Design review of a minibinder against a Parvularculaceae polyketide cyclase

The starting design is a 63-residue, three-helix minibinder that lays its second helix between the helices and strands of its target, a polyketide cyclase from Parvularculaceae. All structures and binding changes described here are computed predictions, not measurements.

Target sequence: METLMTAPDIIHASLTVTRDYDFPPERVFAAWASAQAKRQWFGADSDGFEIEEYKLDFRPGGAERCHGRKPGGGTFTNDGVYHYIIENEKIVFTYYMTIDGAPYSVSMTIIELKPHGTGTRLTLTEDNAFLTGVDENAGRTEGWGWGLGRLDDALKEERLS

Starting design: NNPNDSLMEEIIKAAVKLLKKSGGGPLMRSFIIYEVYMELRENGYDVTFDEVREKIKEALEEA

The two are predicted to dock like this:
Amino acid sequence: METLMTAPDIIHASLTVTRDYDFPPERVFAAWASAQAKRQWFGADSDGFEIEEYKLDFRPGGAERCHGRKPGGGTFTNDGVYHYIIENEKIVFTYYMTIDGAPYSVSMTIIELKPHGTGTRLTLTEDNAFLTGVDENAGRTEGWGWGLGRLDDALKEERLS
Amino acid sequence: NNPNDSLMEEIIKAAVKLLKKSGGGPLMRSFIIYEVYMELRENGYDVTFDEVREKIKEALEEA
């Protein structure tokens, strides 16, 4: 008789990150809606990682895919679906990640953009199911903070070009 | 000096170098931290994910 190994516990956690941008809501929204922009700030075009596929179909029911590897062979996948989009205001999507072919996490993310002075206040909230048995929520929170900073860099670079 | 500590330092240093090159978004940072955590565990280190995350964070903040 073969006994299957017990699956790791699923860790549910929630996070919120807020960032103020010195750009109007339509500019910040466009950075999420554009595959070219999102590749840049989401790290898909970064040196050091080999992105095998990136796609973004930014519409309700549309898919987002980022599949790649690091030097030395470790792989990751991210596959998402957009569910609710209010132009310049709200985005809701889910995504599923694997690492080295194994289930890693499932997430539901809400992006809200509101005018804030002459700029935008972005609030990102996300519910995660970590499938590893490890509470990685602090790491995901820090990663989003860093990623939203890269979004700011991308907006600034577009302004200069 | 503990030889196992030297291996941990080399693994973390390599991860930090990669993250500095990539800029590290949520996908890339999470991926690398998890890979380091798993590698350290496989080499017998009794570390938690948060300990690995903090070590990498501190190293990224250093010049």

On the binder's helix 2, P26, L27, M28, F31 and Y34 meet a largely hydrophobic surface that includes target F42, F49, F76, M97, I99 and Y104. Helix 1 rests L18 against a target loop, the turn that follows hydrogen-bonds to target W146, and helix 3 pairs R53 and K57 with target E142. Every substitution below is in the binder.

Round 1 tries M28R/E35R on helix 2, where M28 touches target F49 and F76, and E35 lies against target K70, near D100. The pair is predicted to weaken binding sharply, and the starting design remains the current lead. The variant has no reliable pose. Placing a charge among aromatic rings, or another positive charge beside a lysine, could be responsible.

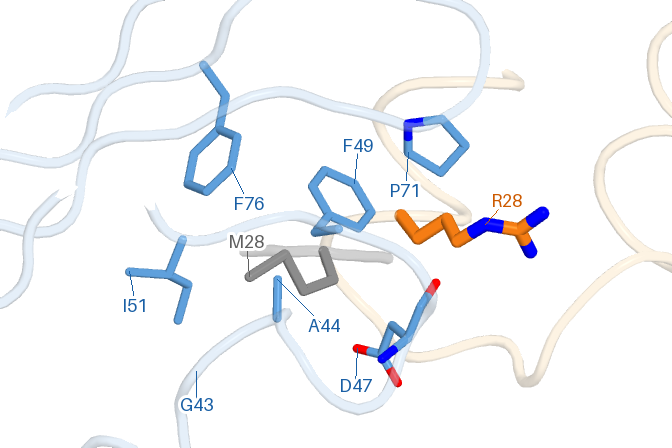
M28R near target F49, I51, P71 and F76, with the old side chain gray, the new one orange and target residues blue. In every panel, a dashed line is a polar contact in that particular model; the discussion ignores those that don't recur across predictions.

Round 2 tries S30W on helix 2, replacing a serine that hydrogen-bonds to target R140. The variant is expected to bind far better and becomes the current lead. The tryptophan contacts target F42, M97, R140, G143 and W144, and hydrogen-bonds to the backbone of G139 and R140. Its large ring probably fills hydrophobic space that serine leaves empty, while the position keeps a polar anchor.

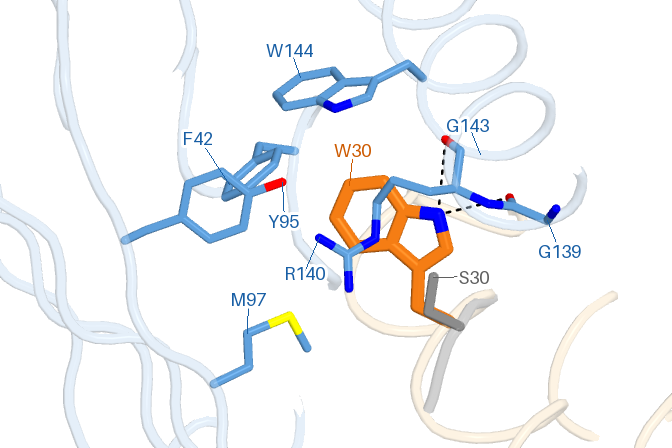
S30W among target F42, Y95, M97, G139, R140, G143 and W144.

Round 3 tries G24A in the turn before helix 2, where the glycine now only grazes target W146 and R150. The computed verdict is neutral for binding, so glycine stays. The alanine's backbone hydrogen-bonds to target W146, but glycine can make that bond too, so the methyl group seems to add little.

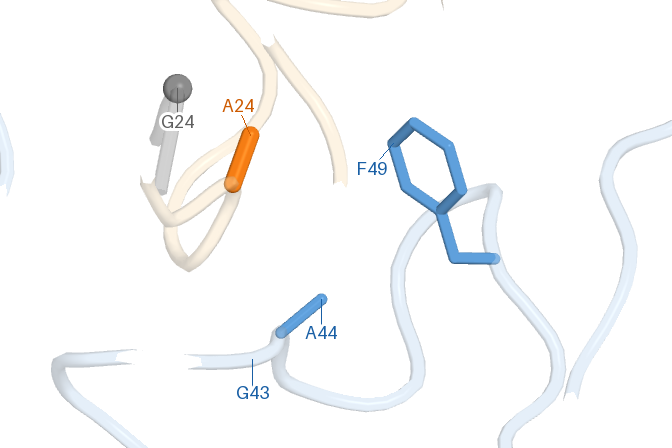
G24A with target G43, A44 and F49.

Round 4 tries S22Y/R29K. S22 ends helix 1 against target F49, and R29 on helix 2 leans on target W146. The pair is predicted to weaken binding greatly and is dropped. The binder shifts: Y22 meets target P71, K29 has no stable partner, and L18 leaves target F49, K70 and P71. The tyrosine may be too bulky here, or lysine may cover the tryptophan less well than arginine's flat tip.

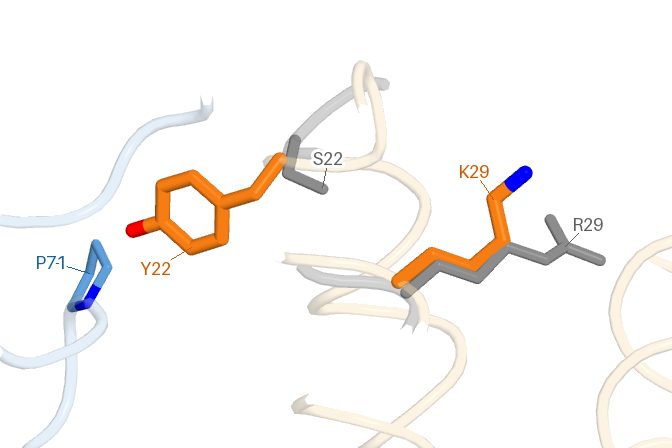
S22Y/R29K with target P71, the old binder laid onto the new pose.

Round 5 tries P26N/R29E. P26 opens helix 2 against target F42, G143 and G147, while R29 touches target W146. The variant is expected to bind far worse and is set aside, with no dependable pose to inspect. Asparagine may be too polar for the proline's site, and glutamate may be repelled by target E142, but the two effects cannot be separated.

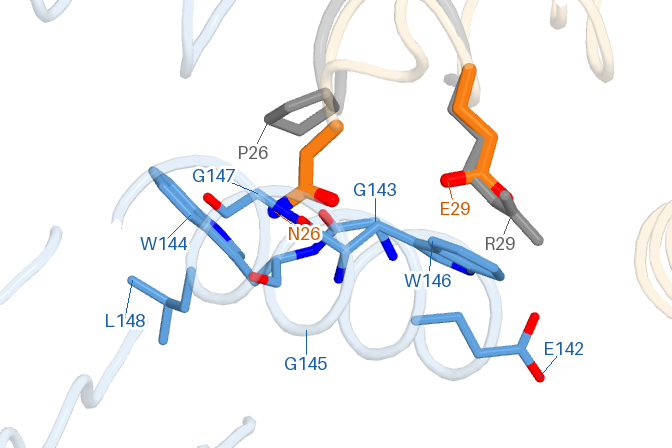
P26N/R29E laid onto the earlier pose, beside target residues E142 through L148.

Round 6 tries L27V/E54D. L27 shares a backbone hydrogen bond with target F42 and nestles among F42, C66, N78 and M97; E54 on helix 3 sits near the like-charged target E142. The modelled verdict is strongly destabilizing for binding, and neither substitution is kept. The binder cannot be placed with confidence. Valine may be too short to fill the leucine's pocket, though a cost from E54D is not excluded.

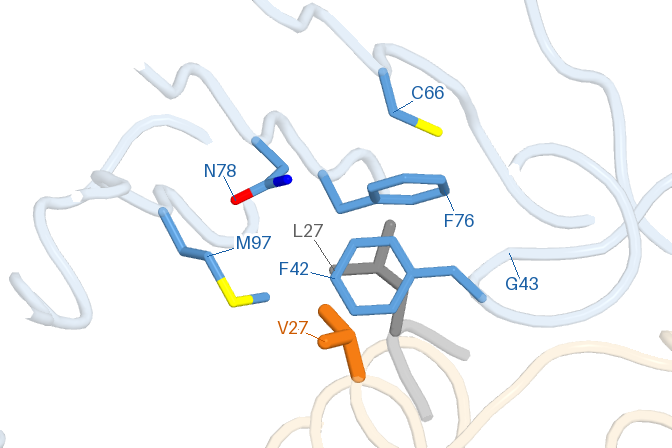
L27V laid onto the earlier pose, among target F42, C66, F76, N78 and M97.

Round 7 tries L18G/L27M, changing that same pocket residue and the helix 1 leucine that touches target G48, F49, K70 and P71. The prediction is much weaker binding, so the current lead stands. In a shifted pose, G18 makes no lasting contact, M27 sits at target D47 instead of in the pocket, and binder P26 loses target F42. Removing the helix 1 support, putting a flexible chain at the pocket, or both may let the binder slide.

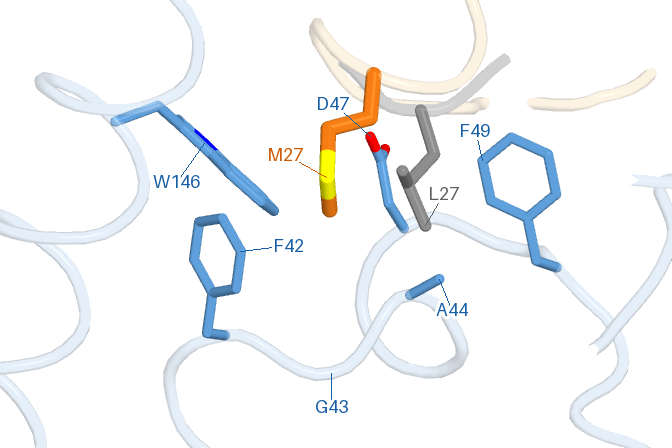
L27M with target F42, D47 and F49, the old binder laid onto the new pose.

Round 8 tries Y34R on helix 2, where the tyrosine lies across target I99, Y104, T132 and E136. The variant is expected to bind far worse and is discarded. No trustworthy pose emerges, but the loss belongs to this one substitution. The site probably needs a broad aromatic face, for which a positive charge near target E136 does not compensate.

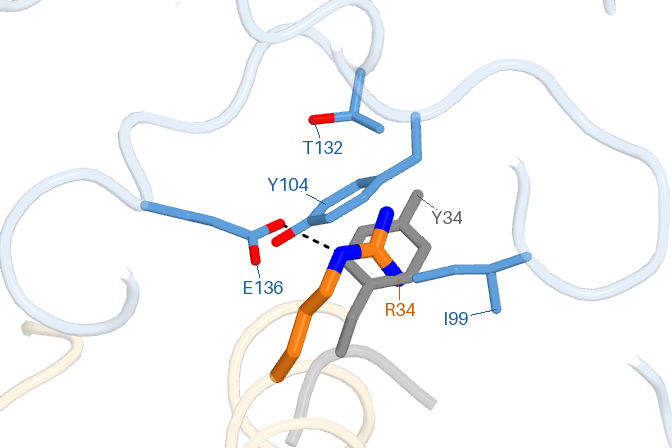
Y34R with target I99, Y104, T132 and E136.

Round 9 tries L27I/F49Y. L27 occupies the pocket at target F42, and the binder's own F49, on helix 3, touches target V134 and E136. The computed verdict is stabilizing for binding, and both join S30W in the current lead. I27 contacts target F42, C66, F76 and N78, giving up M97 and the backbone bond, while Y49 keeps the same neighbors. Binder W30 trades target F42 for Y95. A better fit around the pocket is plausible, as is a benefit from tyrosine's hydroxyl beside a partly polar loop, so neither substitution takes sole credit.

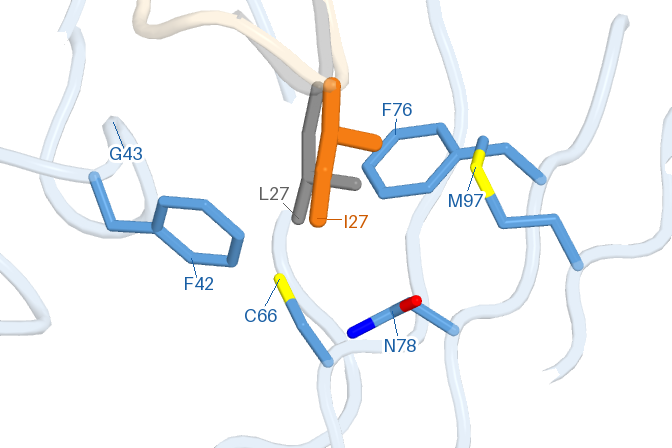
L27I among target F42, C66, F76, N78 and M97.

Round 10 tries K20L at a helix 1 position with no regular target contact. It is predicted to leave binding essentially unchanged and is not adopted. Leucine finds no partner either, so its added hydrophobicity presumably goes unused.

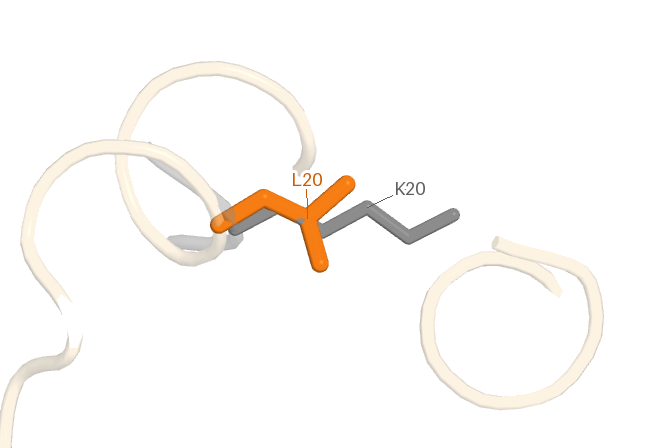
K20L, with no target residue close enough to draw.

Round 11 tries M28Q/R29Y. M28 touches target G43, F49 and F76, while R29 forms a salt bridge with target E142 and rests on W146. The variant is expected to bind better and becomes the current lead. Q28 keeps those neighbors and adds a hydrogen bond to the backbone of target G43. Y29 hydrogen-bonds to target E142 and lies along G143 and W146. Binder S22 also gains backbone bonds with target S46 and D47, although binder Y37 loses target V134. Each new side chain combines packing with a hydrogen bond, which may explain their joint gain.

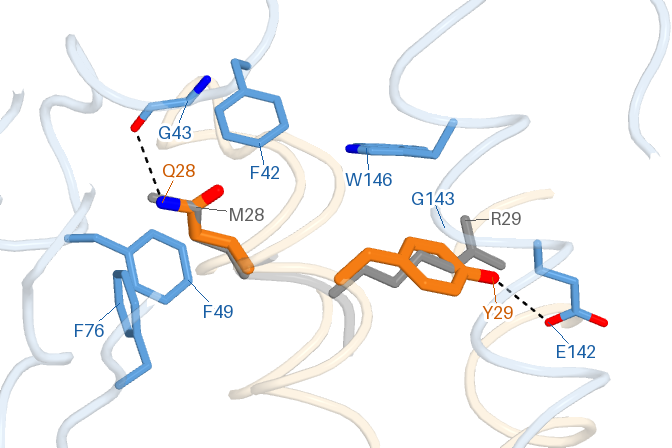
M28Q/R29Y with target G43, F49, F76, E142, G143 and W146.

Round 12 tries G24A on this newer lead, where the glycine's backbone hydrogen-bonds to target W146 and R150. The modelled verdict is again neutral, and glycine is retained. Alanine keeps the bond to target R150 and exchanges the one to W146 for simple contact. Binder K21 and S22 rearrange their contacts with the target loop around D47, and the gains and losses appear to cancel.

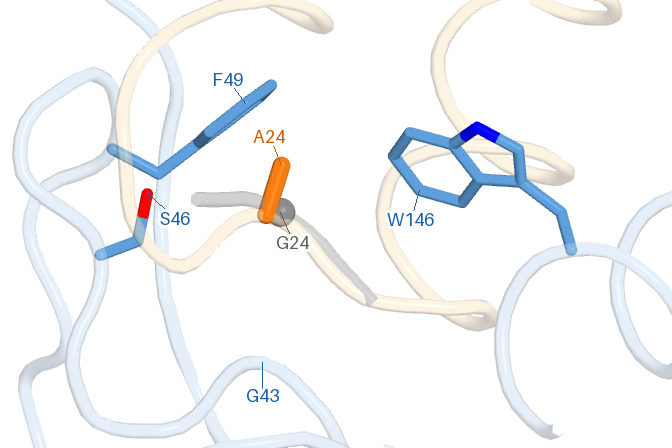
G24A with target G43, S46, F49 and W146.

Round 13 tries G23K/E54R. G23, in the turn, hydrogen-bonds through its backbone to target R150, while E54 now has no consistent partner. Binding is predicted to stay about the same, and the pair is left out. K23 lies against target R150 in place of the hydrogen bond, and R54 engages nothing. The charge reversal probably sits too far from the interface to matter.

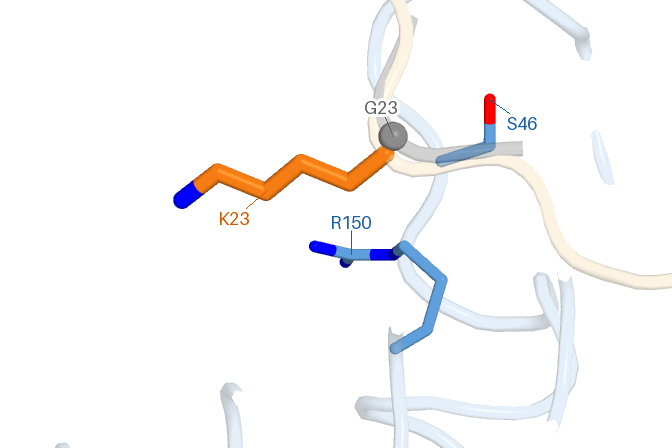
G23K with target S46 and R150.

Round 14 tries K13F/A14D at helix 1 positions that do not engage the target. The variant is expected to bind about equally well, so the current lead is unchanged. Neither new residue makes a stable contact, which likely explains why such different chemistry has so little effect.

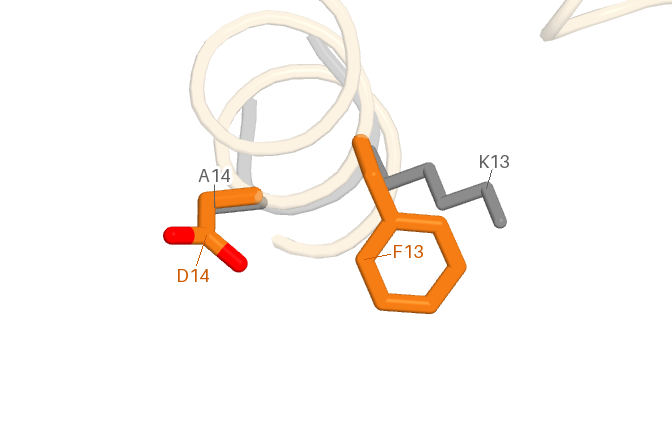
K13F/A14D, with no target residue near enough to show.

Round 15 tries E39D/A59L, on helices 2 and 3 respectively, where neither residue holds a target contact. The computed verdict is neutral for binding, and neither is carried forward. Both replacements also stay out of the interface, apparently leaving it undisturbed.

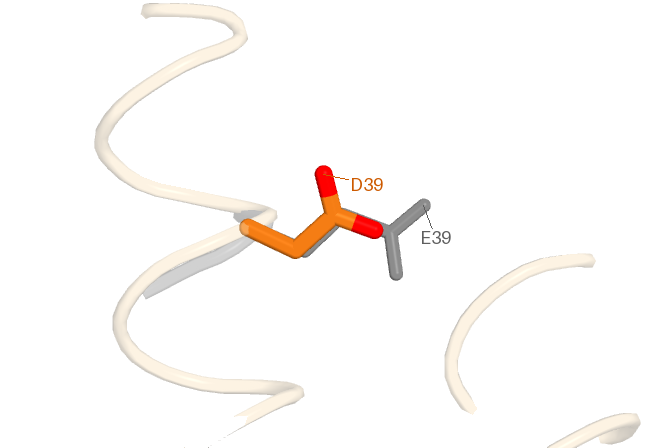
E39D, with no target residue within drawing distance.

Round 16 tries I32L/E35M on helix 2. I32 touches target F49, and E35 forms a salt bridge with target K70 while sitting near the like-charged D100. The pair is predicted to leave binding about unchanged and is not taken up. L32 still meets target F49, and M35 still lies against target K70. Losing the salt bridge may be offset by relief from the repulsion.

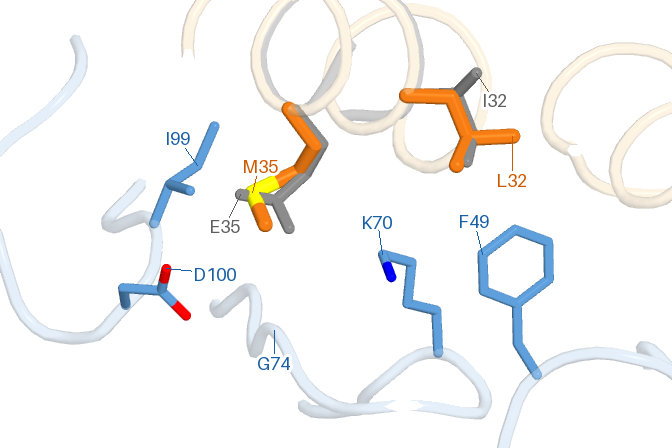
I32L/E35M with target F49, K70, G74, I99 and D100.

The best design overall is the round 11 lead, L27I/M28Q/R29Y/S30W/F49Y. It is predicted to bind far better than the starting design, with a confidently modelled interface.

Final design: NNPNDSLMEEIIKAAVKLLKKSGGGPIQYWFIIYEVYMELRENGYDVTYDEVREKIKEALEEA

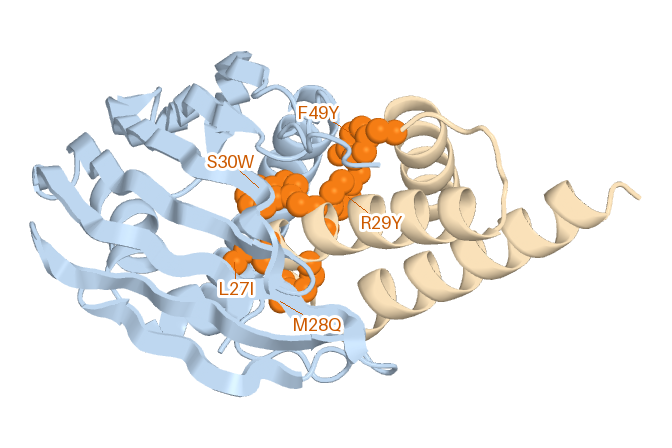
The final complex, with the target pale blue, the binder pale orange and side chains that differ from the start as orange spheres.

For this target, the predictions favor a binder whose helix 2 fills the hydrophobic surface closely. The clearest preferences, each isolated by a single substitution, are tryptophan over serine at binder position 30, reaching target M97 and W144, and tyrosine over arginine at 34, against target I99 and Y104. Paired substitutions support isoleucine at 27 with tyrosine at 49, and glutamine at 28 with tyrosine at 29, the latter two being uncharged residues that both pack and hydrogen-bond. Binder L18, P26 and a small residue at 22 look worth keeping, though each is changed only alongside another position. Binder F31 and the salt bridges from R53 and K57 to target E142 appear in both the starting and final models but are untested.

The predictions are largely indifferent to the substitutions tried at binder positions 23, 24, 32 and 35, and to those confined to residues outside the interface. They disfavor variants that shorten the hydrophobic side chains at 18 or 27, add bulk at 22, make 26 polar, or put arginine at 28 or 34.